Client: This site on the SecY-interacting protein from Pseudaeromonas mixes greasy side chains with charged ones. How can a nanobody cover the former while satisfying the latter?
The target: MSDQVVSALSAFFERWLRYQSSRLLPLRVALDPDWVSPCLHGPVVDGQQCWRPTLRQAPGSMANLESALNTRFHPAVAAFYGHWFSQPLQASFKGLSLTLLQPWNEADYERLQENLLAHWLMQRRLKLPESHFLATTRRDDRVISLDNLSGAVQLEQLGVGCVAVLATDLATFLNRLEPLVAPVPGEVGD
The starting nanobody: QVQLQESGGGSVQAGGSLRLSCVASGSTLGINVMDWYRQAPGKQRELVAGITFLGRTNYGDFVKGRFTISRDNAKNTVYLQMDSLKPEDTAVYYCAAIRMYSSRHERLYWGHGTQVTVSS

Predicted complex (target, then binder):
């Protein structure tokens, strides 16, 4: 199960990179010396540096969050967030535009964990099923999330819950993702 | 969209106290971080205090225990209690918010600001 998610995500990274390359879109980010990443490579040119999705040396864990909440997360969560560093990836699922979240560096992984915890506690407070966000959409009140119990990937409206099931599991969802064009350097992404 | 409205600013004598409030409205579910920033004329905007949905706080070095940030998640409101005010605290104070689902460099939501003036 976790191997299937890791494999599907790796395959999506490859499709995404090929798509950008076929559009002659260089993957660069503006230099921020206070926010470096293992993804960065090559020389700094005109205040920018090249990047690519990069495998972590050691997989990240969700065990601290599980212990704090006295619960178990669906194993797809750690499989999704714990293996790579990357910029967010622009994609679509059957015409629905989305931005797939990934951590940029170790500090960003910790920030995402804190936000996953906040989302979990928000769901509990609202008496909604617990879920883990995976991607943003163009609507501020809608995210793509993983249902913790079933592992289904769903379109979630904040404060309401699941409004559509997109796939029965995360590997299936990732295998069906289509790449979209990455933002150019210096642009603020939605 | 999220709208932020600050209140509680005004004029006080040095050594006095003020309590600022910021109320969030609109699509407020999913707001994690709420911050106070300030900007004095001719200076860069600087972080005063921040608080997460879970209640973890941080403060700018210049605060030195004089200010306390707190939050009421049920009212979508963040507060800044400012004690032992000094003339150098004179600035426009801005509320800011960050969603749970953003990357680090994504757009902050900003309020319009409230003036704090501390006379010697």
């Amino acid at each position: 199960m976790s191997d299937q998610v890791v494999s599907a995500l790796s395959a999506f990274f490859e499709r995404w990179l090929r798509y950008q390359s076929s559009r002659l879109l260089p993957l660069r980010v503006a230099l921020d010396p206070d926010w470096v990443s293992p993804c960065l490579h090559g020389p700094v040119v005109d205040g920018q540096q090249c990047w690519r999705p990069t495998l972590r040396q050691a997989p990240g864990s969700m065990a601290n969050l599980e212990s704090a909440l006295n619960t178990r997360f669906h194993p797809a969560v750690a499989a999704f967030y714990g293996h790579w560093f990357s910029q967010p990836l622009q994609a679509s699922f059957k015409g629905l535009s989305l931005t797939l979240l990934q951590p940029w560096n170790e500090a960003d992984y910790e920030r995402l964990q804190e936000n996953l915890l906040a989302h979990w506690l928000m769901q509990r407070r609202l008496k909604l099923p617990e879920s883990h966000f995976l991607a943003t959409t163009r609507r501020d009140d809608r995210v793509i999330s993983l249902d913790n119990l079933s592992g289904a990937v769903q379109l979630e409206q904040l404060g309401v819950g699941c409004v559509a099931v997109l796939a029965t599991d995360l590997a299936t969802f990732l295998n069906r993702l289509e790449p979209l064009v990455a933002p150019v350097p210096g642009e603020v992404g939605d | 969209q999220v709208q932020l409205q600050e209140s509680g600013g005004g004029s006080v004598q040095a050594g006095g106290s003020l309590r600022l409030s910021c109320v969030a409205s609109g699509s407020t579910l999913g707001i994690n971080v709420m911050d106070w920033y300030r900007q004095a004329p001719g200076k860069q905007r600087e972080l005063v205090a921040g608080i997460t949905f879970l209640g973890r706080t941080n403060y700018g070095d210049f605060v030195k225990g004089r200010f306390t940030i707190s939050r009421d998640n049920a009212k979508n409101t963040v507060y800044l209690q400012m004690d032992s005010l000094k003339p150098e605290d004179t600035a426009v104070y801005y509320c800011a918010a960050i969603r749970m689902y953003s990357s680090r460099h994504e757009r902050l939501y900003w309020g319009h600001g409230t003036q704090v003036t501390v006379s010697s």

Consultant: Structures and outcomes here all come from prediction, with nothing measured in a lab. Numbering runs sequentially along each chain, without an antibody scheme. Substitutions are always in the binder, and each round is compared with the template, the best design so far.

Client: What about S to T at position 102 and H to V at position 105, in CDR3?

Consultant: Predicted affinity rises, making this the template. The binder shifts: position 105 leaves target W35 for P88, L101 and T136, while position 102 trades a backbone hydrogen bond to target R111 for contact with L101. Both branched side chains plausibly suit this largely nonpolar patch.

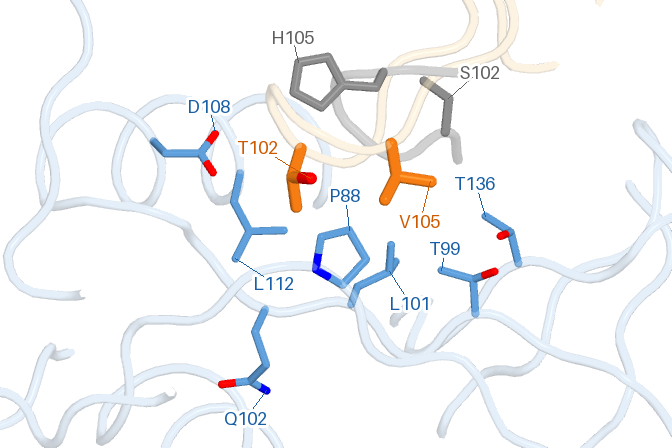
Substitutions at 102 and 105, old side chains gray and new orange, with target P88, L101 and T136 in blue. Dashes in these pictures mark polar contacts in a single prediction; a bond that most other predictions lack is treated as absent in the text.

Client: G to A at position 30 in CDR1, and L to R at position 54 in CDR2?

Consultant: That underperforms badly in silico. A30 reaches target A118, but R54 loses leucine's contact with target L117 and only grazes E114. A nearby acid does not guarantee a salt bridge.

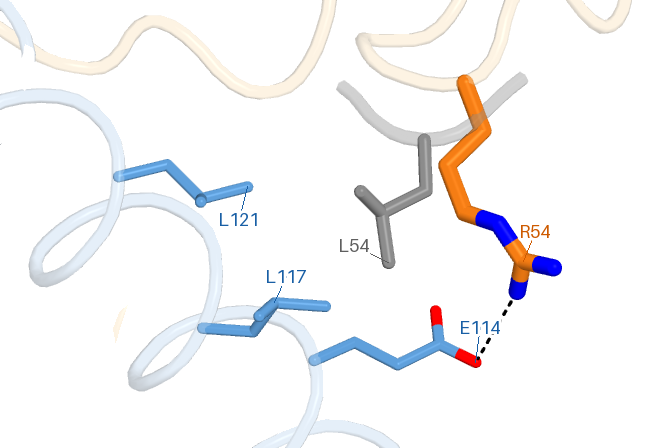
L to R at position 54, beside target E114 and L117.

Client: R to G at position 99 and S to R at position 103, in CDR3?

Consultant: Predicted affinity falls steeply. Glycine loses the hydrogen bond to target D140's backbone. R103 gives up serine's bonds to target W35 and D108, lying against P88 as the binder moves.

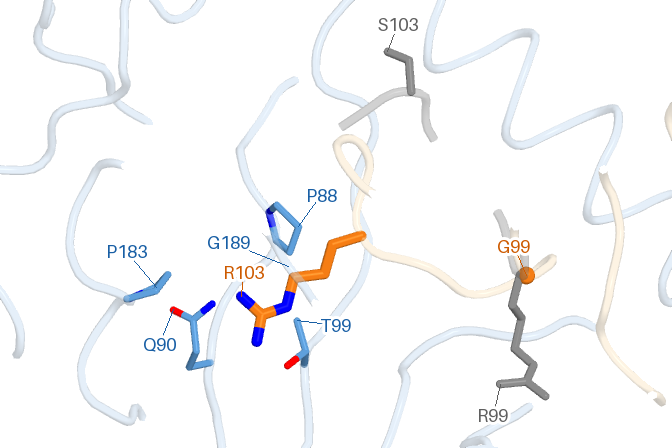
Substitutions at 99 and 103, with target P88 and Q90.

Client: M to L at position 100 and T to L at position 102?

Consultant: The pair underperforms in silico. L100 keeps methionine's contacts, and L102 extends to target D108 and L112, but binder S103 and R104 lose hydrogen bonds to target W35 and Q87. Extra bulk may displace its neighbours.

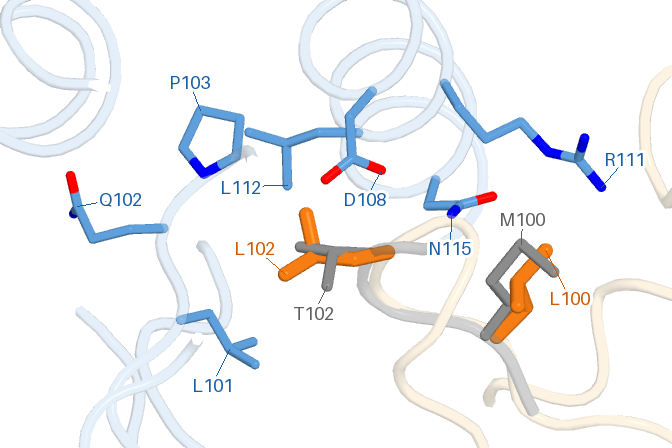
Leucine substitutions at 100 and 102, near target L101, R111 and L112.

Client: S to K at position 103 and Y to N at position 109?

Consultant: Predicted affinity falls a long way. The pose shifts, K103 leaves target W35 and D108 for P88, much as arginine did, and N109 loses tyrosine's hydrogen bond to target D140.

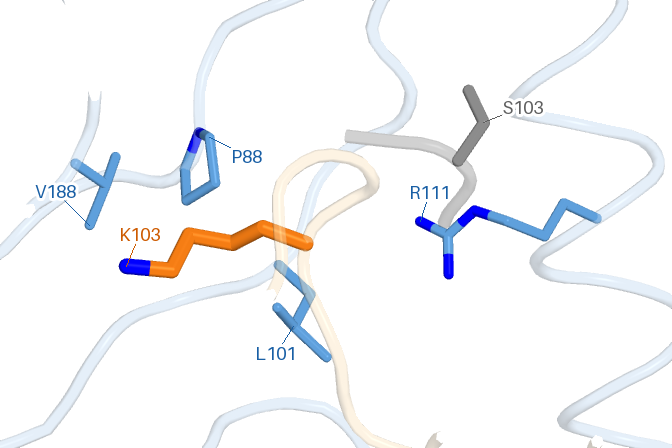
S to K at position 103, with target P88 and R111.

Client: N to T at position 32 in CDR1, and Y to W at position 109?

Consultant: Predicted affinity holds steady, so the template stays. Hydrogen bonds to target N115 and D140 become simple contacts, suggesting neither bond is essential.

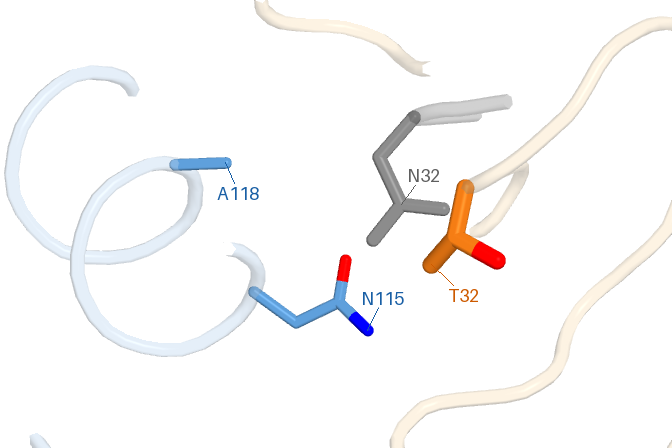
N to T at position 32, beside target N115 and A118.

Client: L to F at position 54 and T to H at position 102?

Consultant: In silico, this underperforms severely. F54 covers more target helix and H102 hydrogen-bonds to target Q102 and D108, yet binder T52 and Y101 lose bonds to target E114 and N115. Accommodating the rings may cost more than they add.

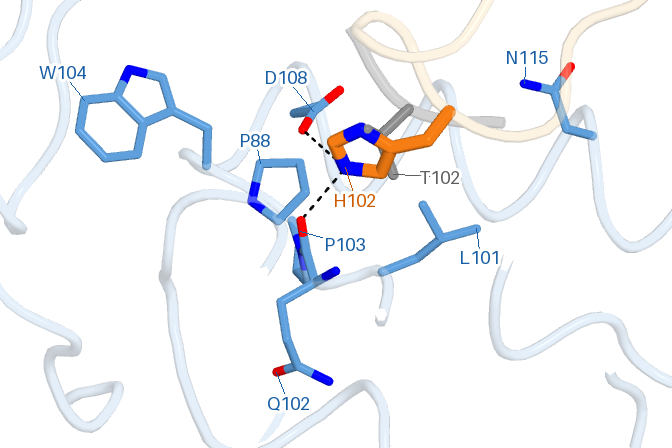
T to H at position 102, near target Q102 and D108.

Client: R to K at position 99 and M to E at position 100?

Consultant: This outperforms the template in silico and replaces it. K99 keeps the bond to target D140's backbone and adds a salt bridge with that residue. E100 retains methionine's contacts, adding a salt bridge to target R111 and a side-chain hydrogen bond to N115. Complementary charges probably help, though neither substitution is isolated.

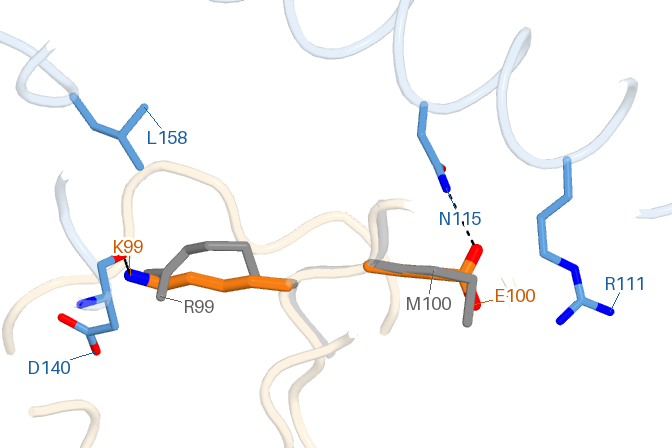
Substitutions at 99 and 100, with target R111, N115 and D140.

Client: E to Y at position 106 and Y to R at position 109?

Consultant: Predicted affinity is about level, and neither is kept. Position 106, previously free, touches target G189. R109 loses the hydrogen bond to target D140, which again looks dispensable.

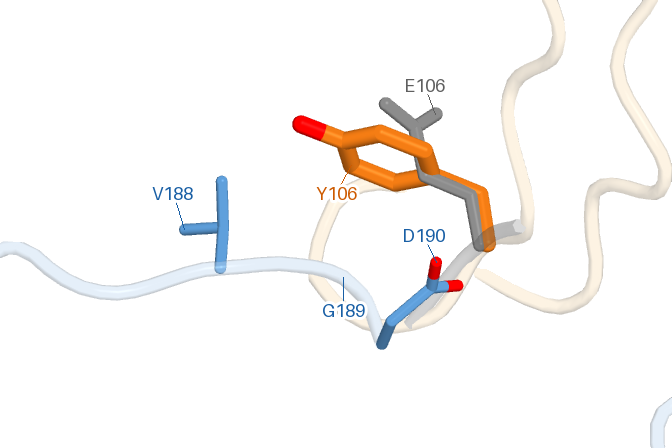
E to Y at position 106, near target G189.

Client: L to I at position 29 in CDR1, and T to I at position 102?

Consultant: It is roughly a tie in silico, so the template stands. I29 keeps leucine's hydrophobic partners. I102 adds contact with target Q102 and L112, perhaps offset by binder S103 losing its side-chain bond to target D108.

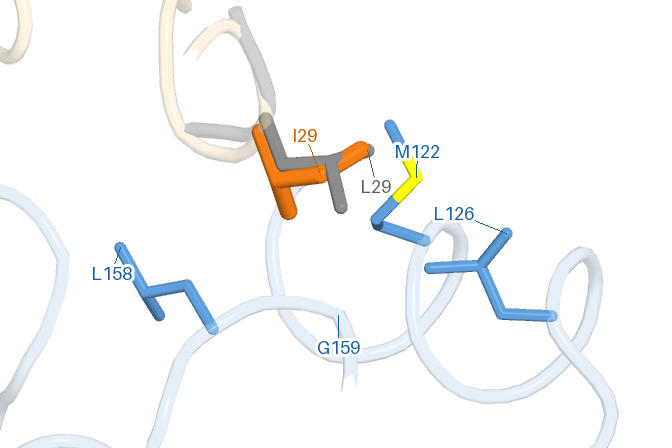
L to I at position 29, among target M122, L126 and L158.

Client: G to S at position 30 and Y to G at position 101?

Consultant: Predicted affinity falls sharply, and the binder cannot be placed reliably. Binder Y101 nestles among target L101, F133, T136 and V143. Stripping its ring from that hydrophobic patch is the likely cause, although S30 may contribute.

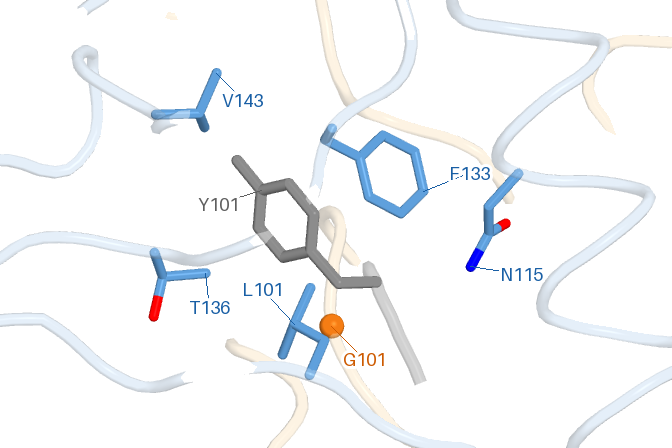
Y to G at position 101, with target L101, F133 and V143.

Client: S to H at position 103 and R to N at position 107?

Consultant: Predicted affinity hardly moves, and the template remains. H103 loses serine's side-chain bonds but stays against target W35, keeps the backbone bond to D108 and bonds to R111. N107 loses arginine's bonds to the target backbone while still touching D140.

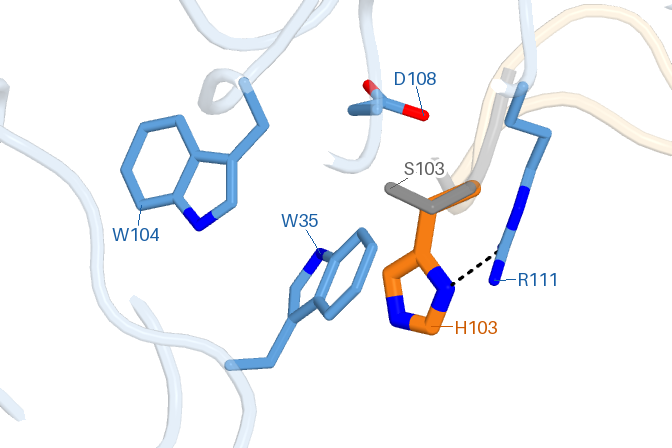
S to H at position 103, near target W35, D108 and R111.

Client: N to G at position 32 and K to P at position 99?

Consultant: These underperform heavily in silico. Their bonds to target N115 and D140 vanish, the pose shifts, and binder E100 loses its packing against target R111. Proline's constrained backbone may reshape CDR3.

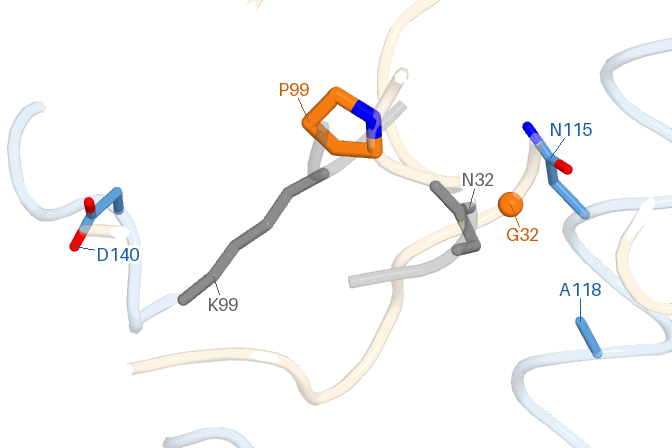
Substitutions at 32 and 99, with target N115 and D140.

Client: L to A at position 29, and F to Y at position 53 in CDR2?

Consultant: Predicted affinity rises, and both enter the template. Y53 stays on target A118, exchanges L121 for M122 and hydrogen-bonds to R125. A29 releases target M122 and L126 but keeps L158, and binder K99 loses its salt bridge. The new hydroxyl may supply the gain, or alanine may make room for the ring.

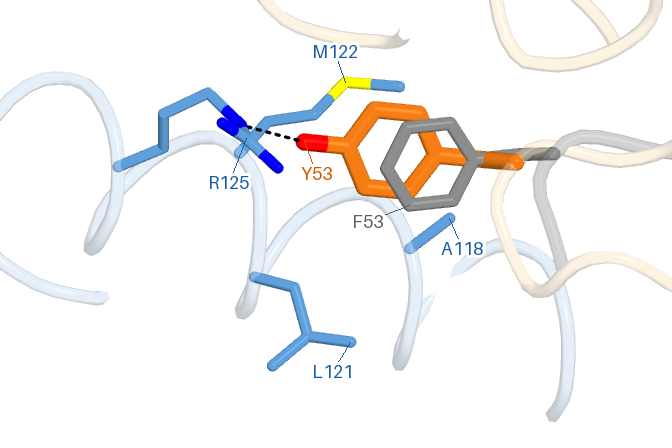
F to Y at position 53, beside target A118, M122 and R125.

Client: Y to L at position 53 and E to W at position 100?

Consultant: Here predicted affinity falls. L53 loses target M122 and R125, while W100 lacks glutamate's charge and its side-chain bond to target N115. Binder N32 and T52 also lose hydrogen bonds, so this helix seems to want polar partners.

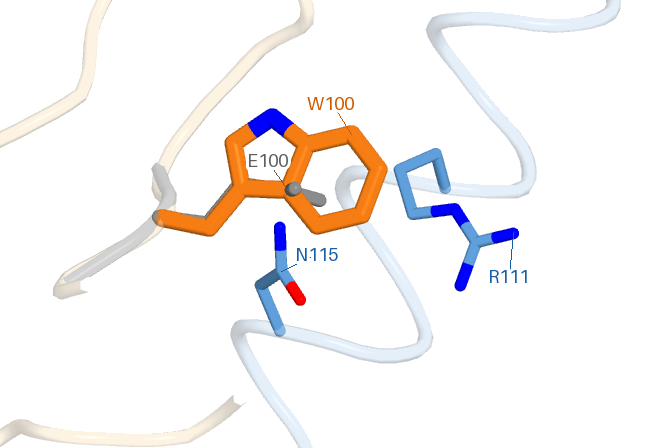
E to W at position 100, beside target R111 and N115.

Client: Y to L at position 53 again, with Y to R at position 101?

Consultant: This underperforms drastically in silico, leaving no trustworthy pose. Since L53 also appears in the previous, milder loss, suspicion rests on R101, which brings a charge to tyrosine's hydrophobic patch.

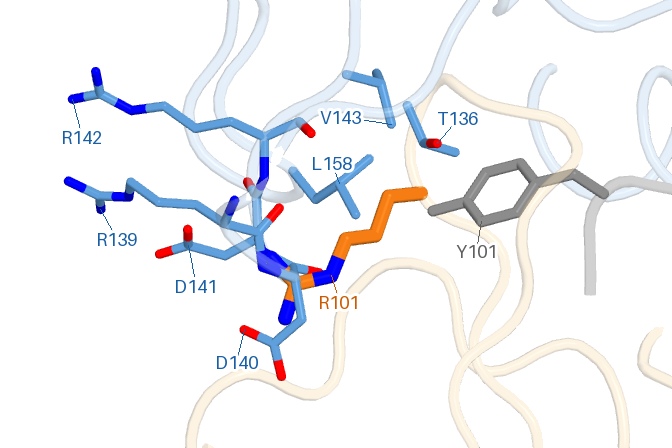
Y to R at position 101, overlaid on the template's pose near target T136 and V143.

Client: L to V at position 54 and R to K at position 107?

Consultant: Predicted affinity is essentially unchanged, so neither carries forward. V54 still rests against target E114 and L117. K107 loses the bond to target T137 but remains against D140.

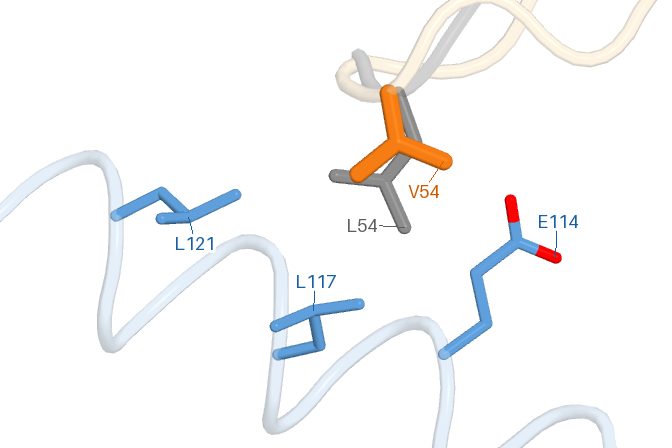
L to V at position 54, beside target E114 and L117.

Client: E to M at position 100 and V to G at position 105?

Consultant: There is a large fall in predicted affinity. M100 loses the side-chain bond to target N115 and moves from R111 toward A118, H119 and M122. G105 abandons target P88, L101 and T136. Earlier templates accommodate methionine, so losing valine plausibly matters considerably.

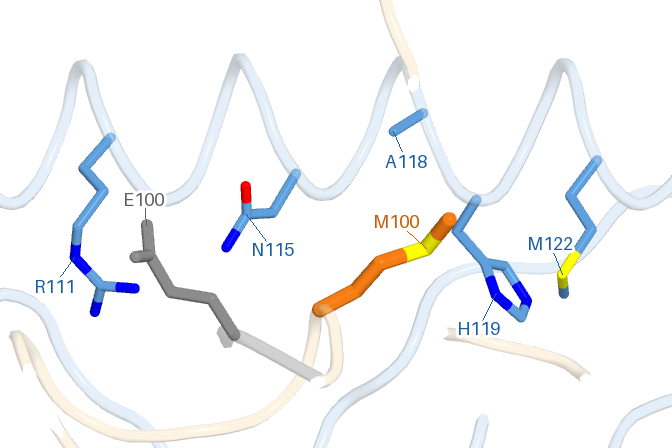
E to M at position 100, with target R111, N115 and H119.

Client: Which design is best overall?

Consultant: The template carrying A29, Y53, K99, E100, T102 and V105, which far outperforms the start in silico and has a confidently predicted interface.
Its sequence: QVQLQESGGGSVQAGGSLRLSCVASGSTAGINVMDWYRQAPGKQRELVAGITYLGRTNYGDFVKGRFTISRDNAKNTVYLQMDSLKPEDTAVYYCAAIKEYTSRVERLYWGHGTQVTVSS

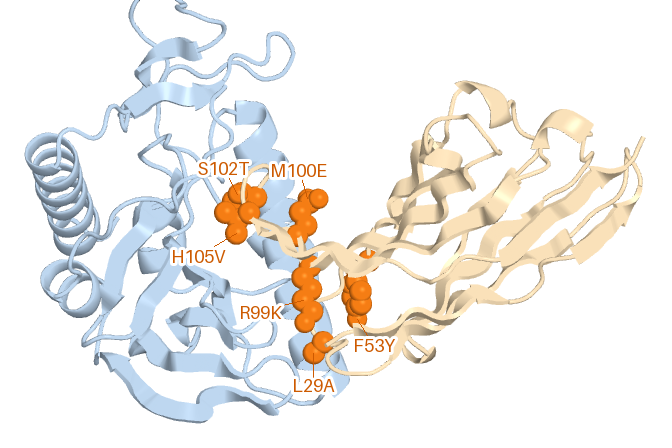
The final complex, target pale blue and binder pale orange, with substituted side chains as orange spheres.

Client: So what does this target want from a binder?

Consultant: The predictions favor a CDR3 that covers the hydrophobic surface around target L101, with aromatic Y101 and compact, branched T102 and V105. Around it they favor matched polar groups: a basic residue at 99 for target D140, glutamate at 100 for target R111 and N115, and serine or histidine at 103 for target W35 and D108. In CDR2, they favor tyrosine at 53 reaching target R125, and leucine or valine at 54 against target L117.

Because substitutions come in pairs, individual blame is inferred. Still, the predictions argue against glycine at 99, 101 or 105, proline at 99, arginine at 54 or 101, long basic side chains at 103, and added bulk that costs neighbouring hydrogen bonds.